Q: How does a binder grip a site made mostly of loops, where exposed backbone and charged side chains lie among greasy leucines? The target is a bacterial methylated-DNA--[protein]-cysteine S-methyltransferase, and the binder is an 84-residue helical minibinder.

Target: MILKGTKFQLKVWKYLKSIPKGELRTYSQVAIAIKKPKAVRAVANAIGKNPYAPKIPCHRVIRSDGSLGGYSGKGGINTKRKLLKLEGILL

Starting binder: LDWNLVVRAIRRAAKREKSPSARRDLREWYRLQKLNAAMPPPPPSKITQKILMIAAKYRARQMKGLSKRNRREVIRAWRKALSQ

Co-folded model of the target and the binder:
Amino acid sequence: MILKGTKFQLKVWKYLKSIPKGELRTYSQVAIAIKKPKAVRAVANAIGKNPYAPKIPCHRVIRSDGSLGGYSGKGGINTKRKLLKLEGILL
Amino acid sequence: LDWNLVVRAIRRAAKREKSPSARRDLREWYRLQKLNAAMPPPPPSKITQKILMIAAKYRARQMKGLSKRNRREVIRAWRKALSQ
């Protein structure tokens, strides 16, 4: 599958693909992982524009305060909760 | 990770909690953690366990009327469960 997006989006989405099932990251941790630690808002935007959910697992990223944040895939935050439930992570 | 430590602590807190809204929220949280306990455990991950602790603290803060004692005891159980 060929991913289409800006260079920044592809960097974010490539990192998201590496998050194992049953693990979580925060948006800040994603920004650090792609070596753009100050770009948390831009990272959140790129994650929200992920058109490949759930194959690119944006549901595994939550806010640093512990709240789920949003989910741009079909079904919104309810789908995010269901995907995390299937991975053994109910918050 | 020992989800049953969390499950038991939330159940006890729900029995003691005098706030009706907080008791209702604790019973829902109990039900969710029982589902976690029924699933295969996720692989060990210090990053994920830290985030789960943060998420548990957030959930407890959202429970209007939750007593400080019950919040402290449930959070302690989460910390203990994540260290298993």
């Amino acid at each position: 599958m060929i991913l289409k997006g800006t260079k920044f989006q592809l960097k974010v989405w490539k990192y998201l693909k590496s998050i194992p099932k049953g693990e979580l990251r925060t948006y800040s941790q994603v920004a650090i992982a792609i070596k753009k630690p100050k770009a948390v808002r831009a990272v959140a935007n790129a994650i929200g524009k992920n058109p490949y959910a759930p194959k690119i697992p944006c549901h595994r990223v939550i806010r640093s305060d512990g709240s789920l944040g949003g989910y741009s895939g079909k079904g919104g935050i309810n789908t995010k909760r269901k995907l995390l439930k299937l991975e053994g992570i109910l918050l | 990770l020992d989800w049953n430590l969390v499950v038991r602590a939330i159940r006890r807190a729900a029995k003691r909690e005098k706030s009706p809204s907080a008791r209702r929220d604790l019973r829902e949280w109990y039900r969710l953690q029982k589902l976690n306990a029924a699933m295969p455990p996720p692989p060990p991950s210090k990053i994920t366990q830290k985030i789960l602790m943060i998420a548990a603290k957030y959930r407890a803060r959202q429970m209007k009327g939750l007593s400080k004692r019950n919040r402290r005891e449930v959070i302690r159980a989460w910390r203990k469960a994540l260290s298993q």

A: It starts with helix 2 against target Leu90 and helix 3 across the loops around target Leu24 and Gly66. All structures and binding outcomes here are computed, not measured.

Q: Trial 1 swaps binder Ile47 to Trp and Ile54 to Asp, in helix 3. Ile47 grazes target Leu24, Arg25 and Gln29; Ile54 rests on target Asp65. Is this expected to enhance or reduce affinity?

A: To reduce it, and no reliable pose emerges. Asp54 may repel target Asp65, though the bulky tryptophan could also contribute.

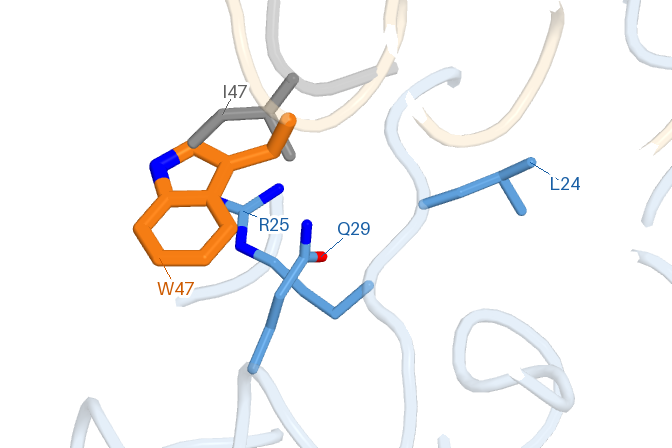
Ile47 to Trp near target Leu24, Arg25 and Gln29, with the old side chain gray, the new orange and target residues blue. In every panel, a dashed line is a polar contact in that particular model; a bond that most other predictions lack is treated as absent in the text.

Q: Trial 2 swaps Thr48 to Ser and Arg61 to Lys. Thr48 touches target Glu23 and Leu24, hydrogen-bonding to the latter's backbone; Arg61 brushes target Asp65. What affinity change is expected?

A: A large decrease, with the binder's placement uncertain. Serine keeps the hydroxyl, so threonine's methyl may matter, but neither swap is isolated.

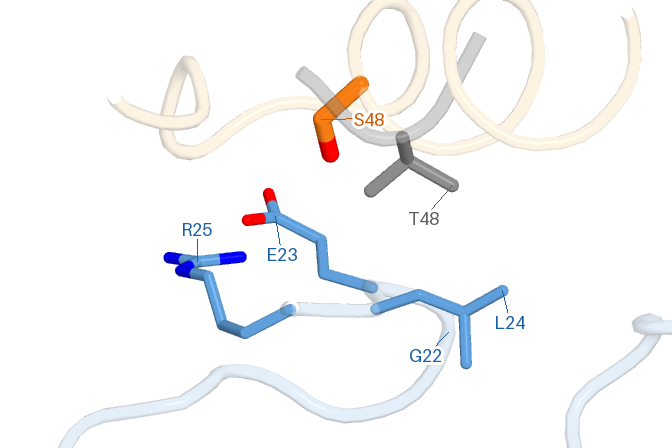
Thr48 to Ser near target Glu23 and Leu24.

Q: Trial 3 swaps Asn36 to Gln and Pro41 to Ser. Asn36, in helix 2, touches target Leu90 and hydrogen-bonds to its backbone; loop residue Pro41 has no steady partner. How well does this variant bind?

A: Probably far less well, and it has no clear pose. A longer amide could misplace the bond, or losing proline could loosen the loop.

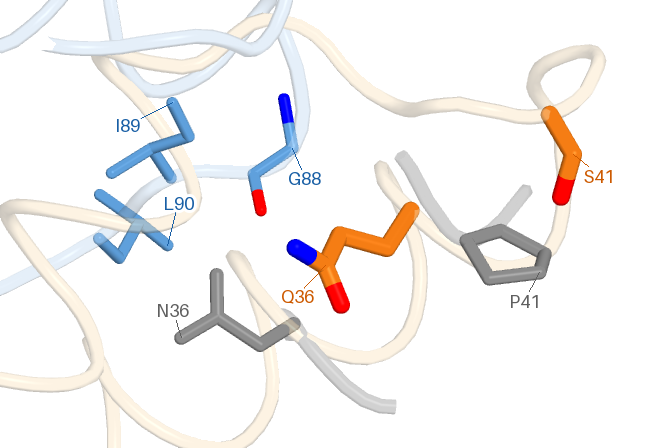
Asn36 to Gln and Pro41 to Ser, overlaid on the earlier pose near target Gly88 and Leu90.

Q: Trial 4 swaps Ile51 to Met and Ala55 to Gly. Ile51 nestles among target Leu24, Arg25, Thr26 and Ile62; Ala55 meets target Gly66 and Leu91. Does binding survive intact?

A: No, it is predicted to weaken, leaving the contacts uncertain. Methionine may fit less snugly, and glycine may destabilize helix 3.

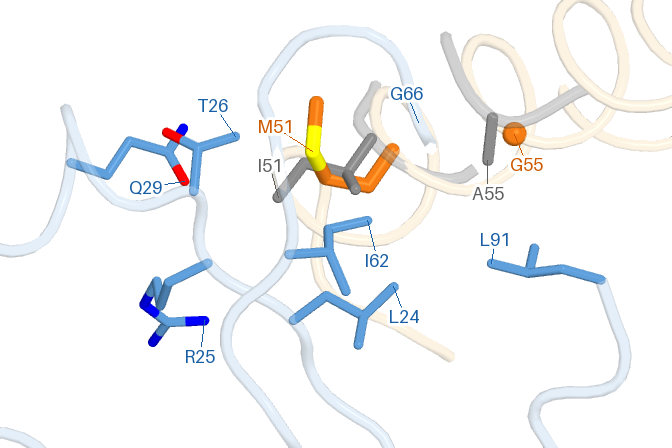
Ile51 to Met and Ala55 to Gly near target Leu24, Ile62 and Gly66.

Q: Trial 5 swaps Gln33 to His, where the glutamine hydrogen-bonds to target Leu90's backbone. Does that weaken or strengthen the association?

A: It greatly weakens the modelled association, with no dependable pose. Perhaps the rigid ring fits poorly here.

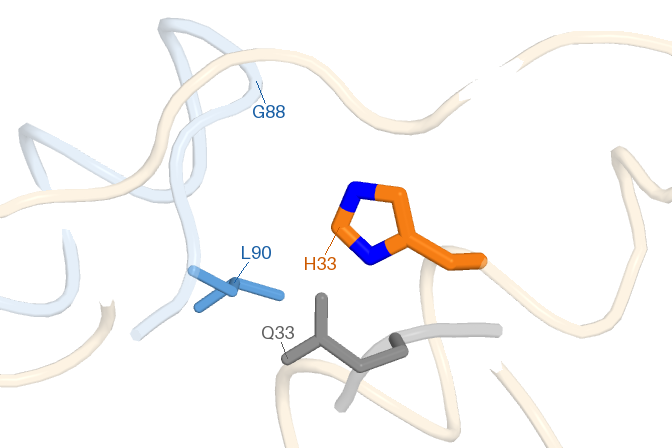
Gln33 to His, overlaid on the earlier pose near target Gly88 and Leu90.

Q: Trial 6, still on the starting design, swaps Leu32 to Asp. This helix 2 leucine leans on target Leu90. Does that strengthen binding?

A: Yes, predicted binding is far stronger, making this the running best. Asp32 still touches target Leu90 and adds a salt bridge to target Lys85, a plausible source of the gain.

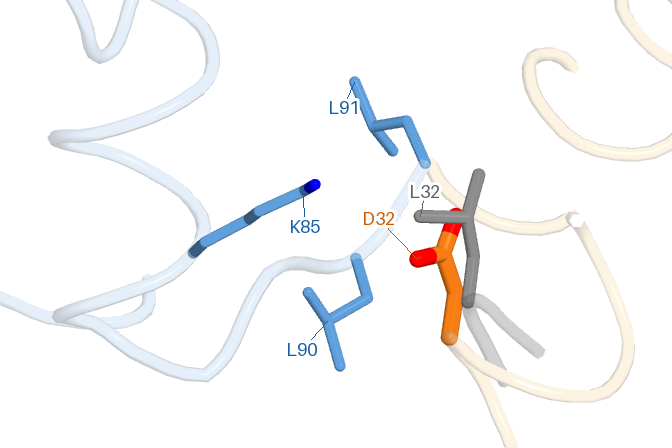
Leu32 to Asp near target Lys85 and Leu90.

Q: Trial 7 swaps Arg27 to Tyr and Gln33 to Ala. Arg27 has no steady contact; Gln33 has its bond to target Leu90. Is the pair expected to enhance or reduce affinity?

A: To enhance it, and both carry forward. Tyr27 stays off the interface and Ala33 just brushes target Leu90. Binder Asn36 gains a hydrogen bond to target Gly88's backbone, while binder Ala55 leaves target Leu91. A small residue at 33 may let helix 2 settle where histidine would not, though Tyr27 could help indirectly.

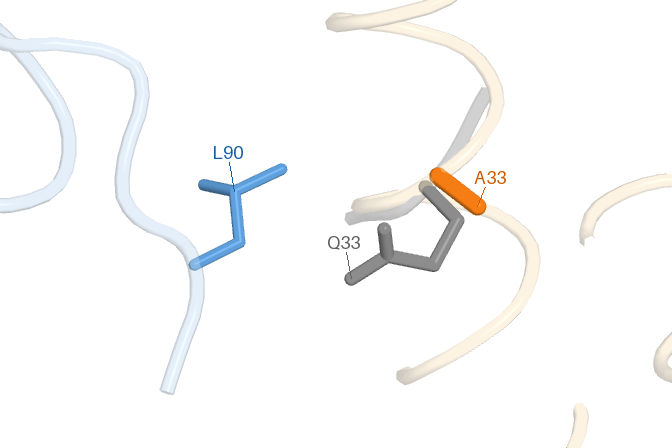
Gln33 to Ala near target Leu90.

Q: Trial 8 swaps Leu52 to Phe and Tyr58 to Ile, in helix 3. Leu52 skims target Leu24, Ile89 and Leu91; Tyr58 covers target Asp65, Gly66 and Ser67. What is the expected affinity change?

A: A large decrease, without a trustworthy pose. Phenylalanine may crowd the interface, or isoleucine may poorly replace a flat ring.

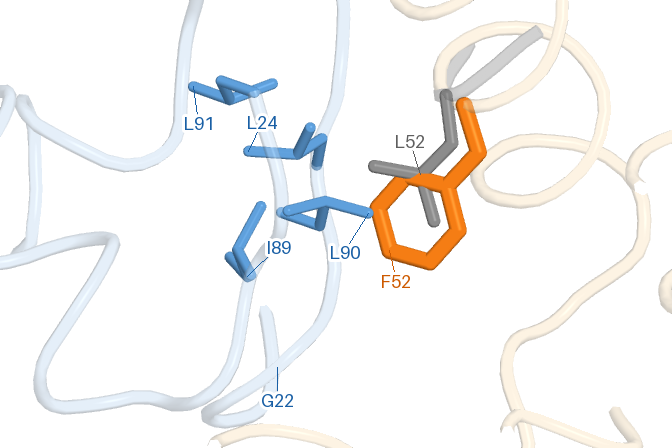
Leu52 to Phe near target Leu24, Ile89 and Leu91.

Q: Trial 9 swaps Asp32 to Glu and Asn36 to Arg. Both touch target Leu90; Asp32 pairs with target Lys85, and Asn36 bonds to target Gly88. How well does the binder bind afterward?

A: Probably better, so both join the running best. Glu32 keeps the salt bridge and lies against target Lys85 rather than Leu90. Arg36 keeps the backbone bond and touches target Gly88 and Leu90. Binder Met39 replaces Pro41 against target Gly88. Longer reach may help at either swapped position.

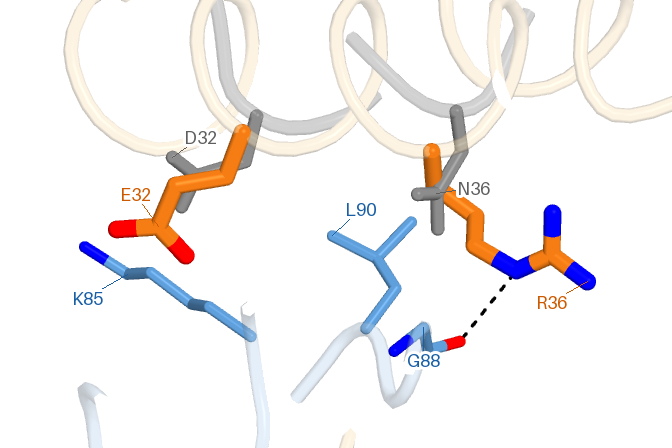
Asp32 to Glu and Asn36 to Arg near target Lys85, Gly88 and Leu90.

Q: Trial 10 swaps Ser45 to Arg and Ala55 to Met. Loop residue Ser45 hydrogen-bonds to target Glu23 through backbone and side chain; Ala55 abuts target Gly66. Does binding survive intact?

A: No, computed binding weakens sharply, and the pose is unresolved. Either position may lack room for a long side chain.

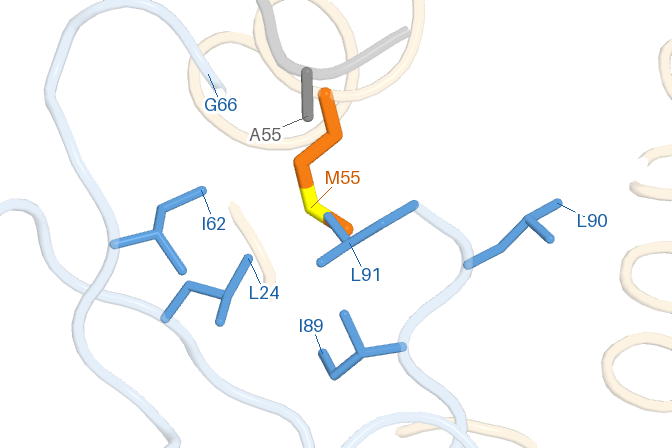
Ala55 to Met, overlaid on the earlier pose near target Ile62, Gly66 and Leu91.

Q: Trial 11 swaps Pro44 to Ala and Thr48 to Arg. Pro44 grazes target Gly22 and Glu23; Thr48 touches and hydrogen-bonds to target Glu23 and Leu24. Does the association weaken or strengthen?

A: It is predicted to weaken greatly. Ala44 has no steady contact. Arg48 forms a salt bridge with target Glu23 and bonds to target Gly22's backbone, but abandons target Leu24, and binder Ser45 loses its backbone bond to target Glu23. The new charge pair apparently cannot replace that close-fitting network.

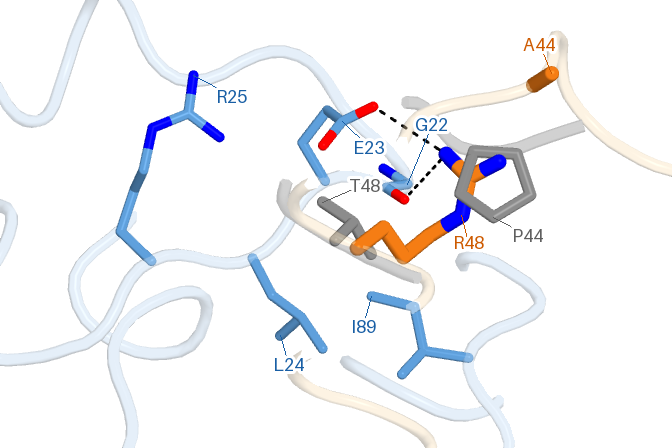
Thr48 to Arg and Pro44 to Ala near target Gly22, Glu23 and Leu24.

Q: Trial 12 swaps Ala33 to Gln and Tyr58 to Ile. Ala33 now rests on target Leu90, and Tyr58 on target Asp65 through Ser67. Does this strengthen binding?

A: No, modelled binding gets far weaker, with no settled pose. Tyr58 to Ile recurs from trial 8, which casts suspicion on it, but restoring glutamine may also cost something.

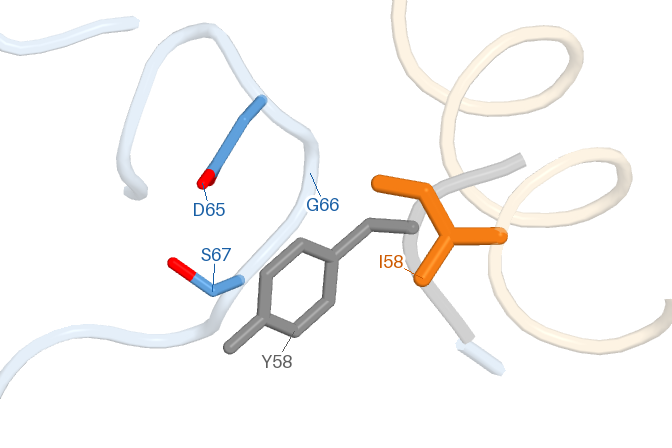
Tyr58 to Ile near target Asp65, Gly66 and Ser67.

Q: Trial 13 swaps Trp29 to Tyr and Pro40 to Asn. Trp29, in helix 2, hardly reaches target Leu90 and Leu91; loop residue Pro40 has no steady partner. Is this expected to enhance or reduce affinity?

A: To enhance it, and both carry forward. Tyr29 sits against target Leu90, while Asn40 remains unengaged. Binder Arg36 shifts its backbone bond from target Gly88 to Ile89 and gains contact with target Lys85 and Ile89. Binder Glu32 loses target Lys85, salt bridge included. Closer packing may outweigh that loss.

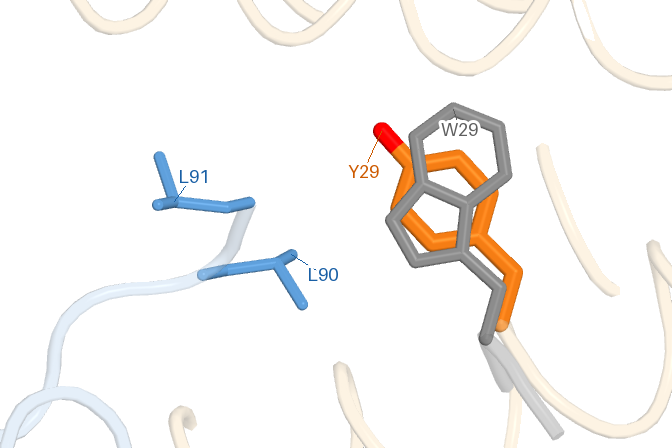
Trp29 to Tyr near target Leu90 and Leu91.

Q: Trial 14 swaps Ile51 to Gln, amid target Leu24, Arg25, Thr26 and Ile62. What affinity change is expected?

A: A large decrease, with no convincing placement. This lone swap suggests that the hollow suits isoleucine's greasy shape, whereas burying an amide costs hydrogen bonds to water.

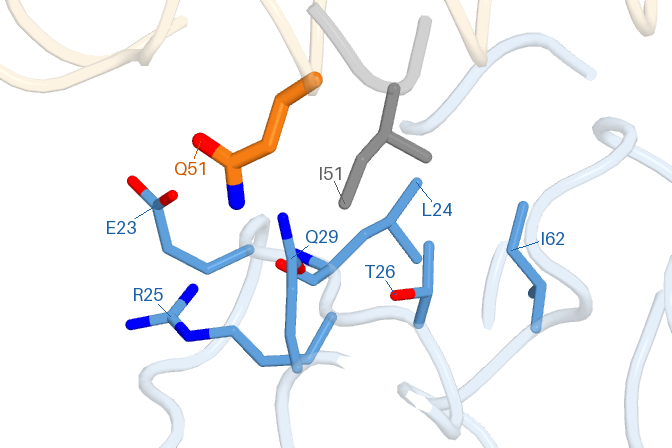
Ile51 to Gln, overlaid on the earlier pose near target Leu24, Thr26 and Ile62.

Q: Trial 15 swaps Pro44 to Asn and Tyr58 to Gly. Pro44 skims target Gly22 and Glu23; Tyr58 still covers target Asp65 through Ser67. How well does this variant bind?

A: Probably far less well. Asn44 hydrogen-bonds to target Gly22's backbone, but Gly58 holds nothing, and binder Pro41 loses a contact it had regained with target Gly88. The missing ring is the likeliest cause.

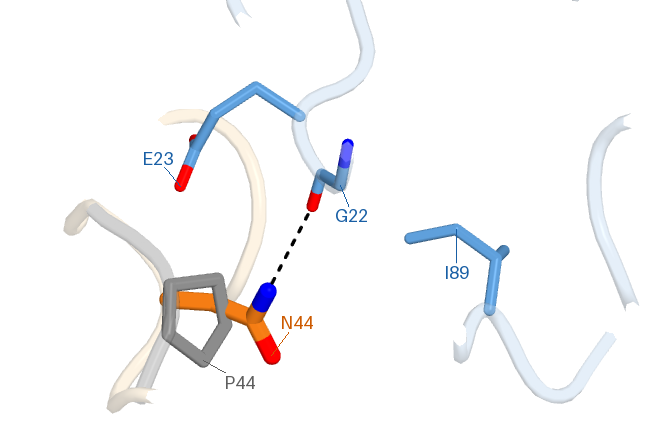
Pro44 to Asn near target Gly22 and Glu23.

Q: Trial 16 swaps Arg36 to Ser and Ser45 to His. Arg36 spans target Lys85 and Gly88 through Leu90; Ser45 bonds to target Glu23. Does binding survive intact?

A: No, predicted binding falls steeply, and the contacts are uncertain. Serine probably lacks arginine's reach, and histidine may disrupt the loop's hydrogen bonds.

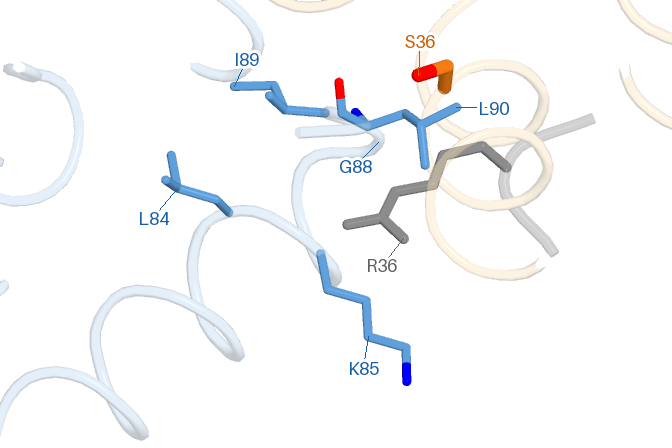
Arg36 to Ser, overlaid on the earlier pose near target Lys85, Ile89 and Leu90.

Q: Trial 17 swaps Ser45 to Lys and Ile51 to Val. Ser45 holds target Glu23; Ile51 fills the hollow by target Leu24 and Ile62. Does the association weaken or strengthen?

A: The computed association weakens greatly, with no reliable pose. Lysine's charge may be no substitute for serine's geometry, or valine may leave a gap.

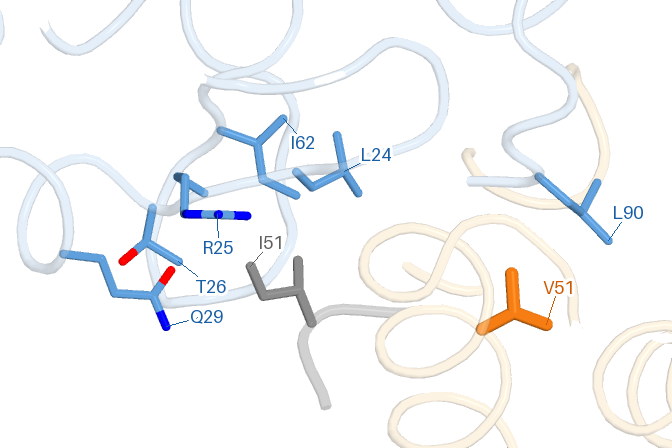
Ile51 to Val, overlaid on the earlier pose near target Leu24 and Ile62.

Q: Trial 18 swaps Leu35 to Glu, where the helix 2 leucine touches target Lys85. Does that strengthen binding?

A: No, predicted binding stays about the same, and the running best stands. Glu35 forms a salt bridge with target Lys85, perhaps only repaying lost packing and the cost of shedding water.

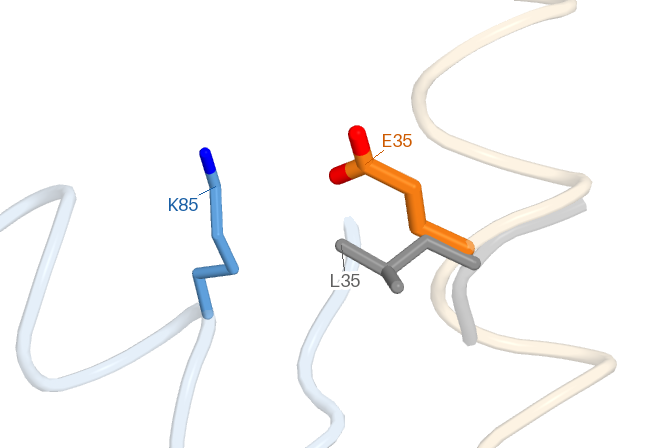
Leu35 to Glu near target Lys85.

Q: Which design is best overall?

A: That of trial 13, predicted to bind far better than the start. It carries Arg27 to Tyr, Trp29 to Tyr, Leu32 to Glu, Gln33 to Ala, Asn36 to Arg and Pro40 to Asn, and its interface is modelled with confidence.

Final binder: LDWNLVVRAIRRAAKREKSPSARRDLYEYYREAKLRAAMNPPPPSKITQKILMIAAKYRARQMKGLSKRNRREVIRAWRKALSQ

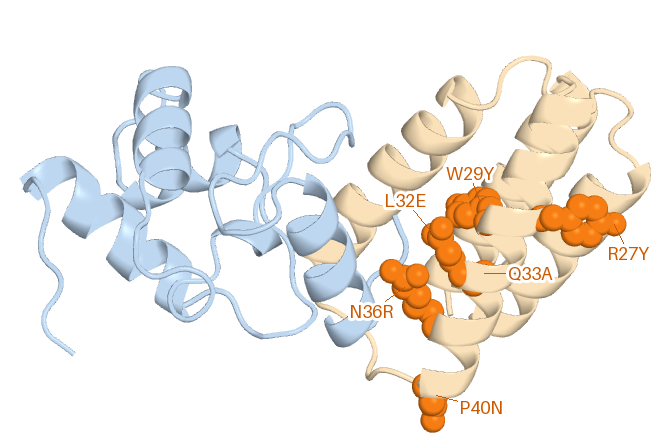
The final complex, with the target pale blue, the binder pale orange and side chains changed from the start as orange spheres.

Q: What does this target want from a binder?

A: Along helix 3 and the preceding loop, the predictions favor small hydroxyl residues at 45 and 48 for target Glu23 and Leu24, isoleucine at 51, and a small Ala55 and aromatic Tyr58 against target Gly66. On helix 2, they favor Tyr29 and Ala33 near target Leu90, arginine at 36 reaching the target's backbone, and an acid at 32, although its salt bridge does not persist.

They disfavor histidine at 33, glutamine at 51, bulk at 45, 48 or 55, and losing the ring at 58. Most swaps come in pairs, so the evidence is firmest at 32, 33 and 51. A new salt bridge alone does not assure better predicted binding, especially when it displaces close packing and backbone hydrogen bonds.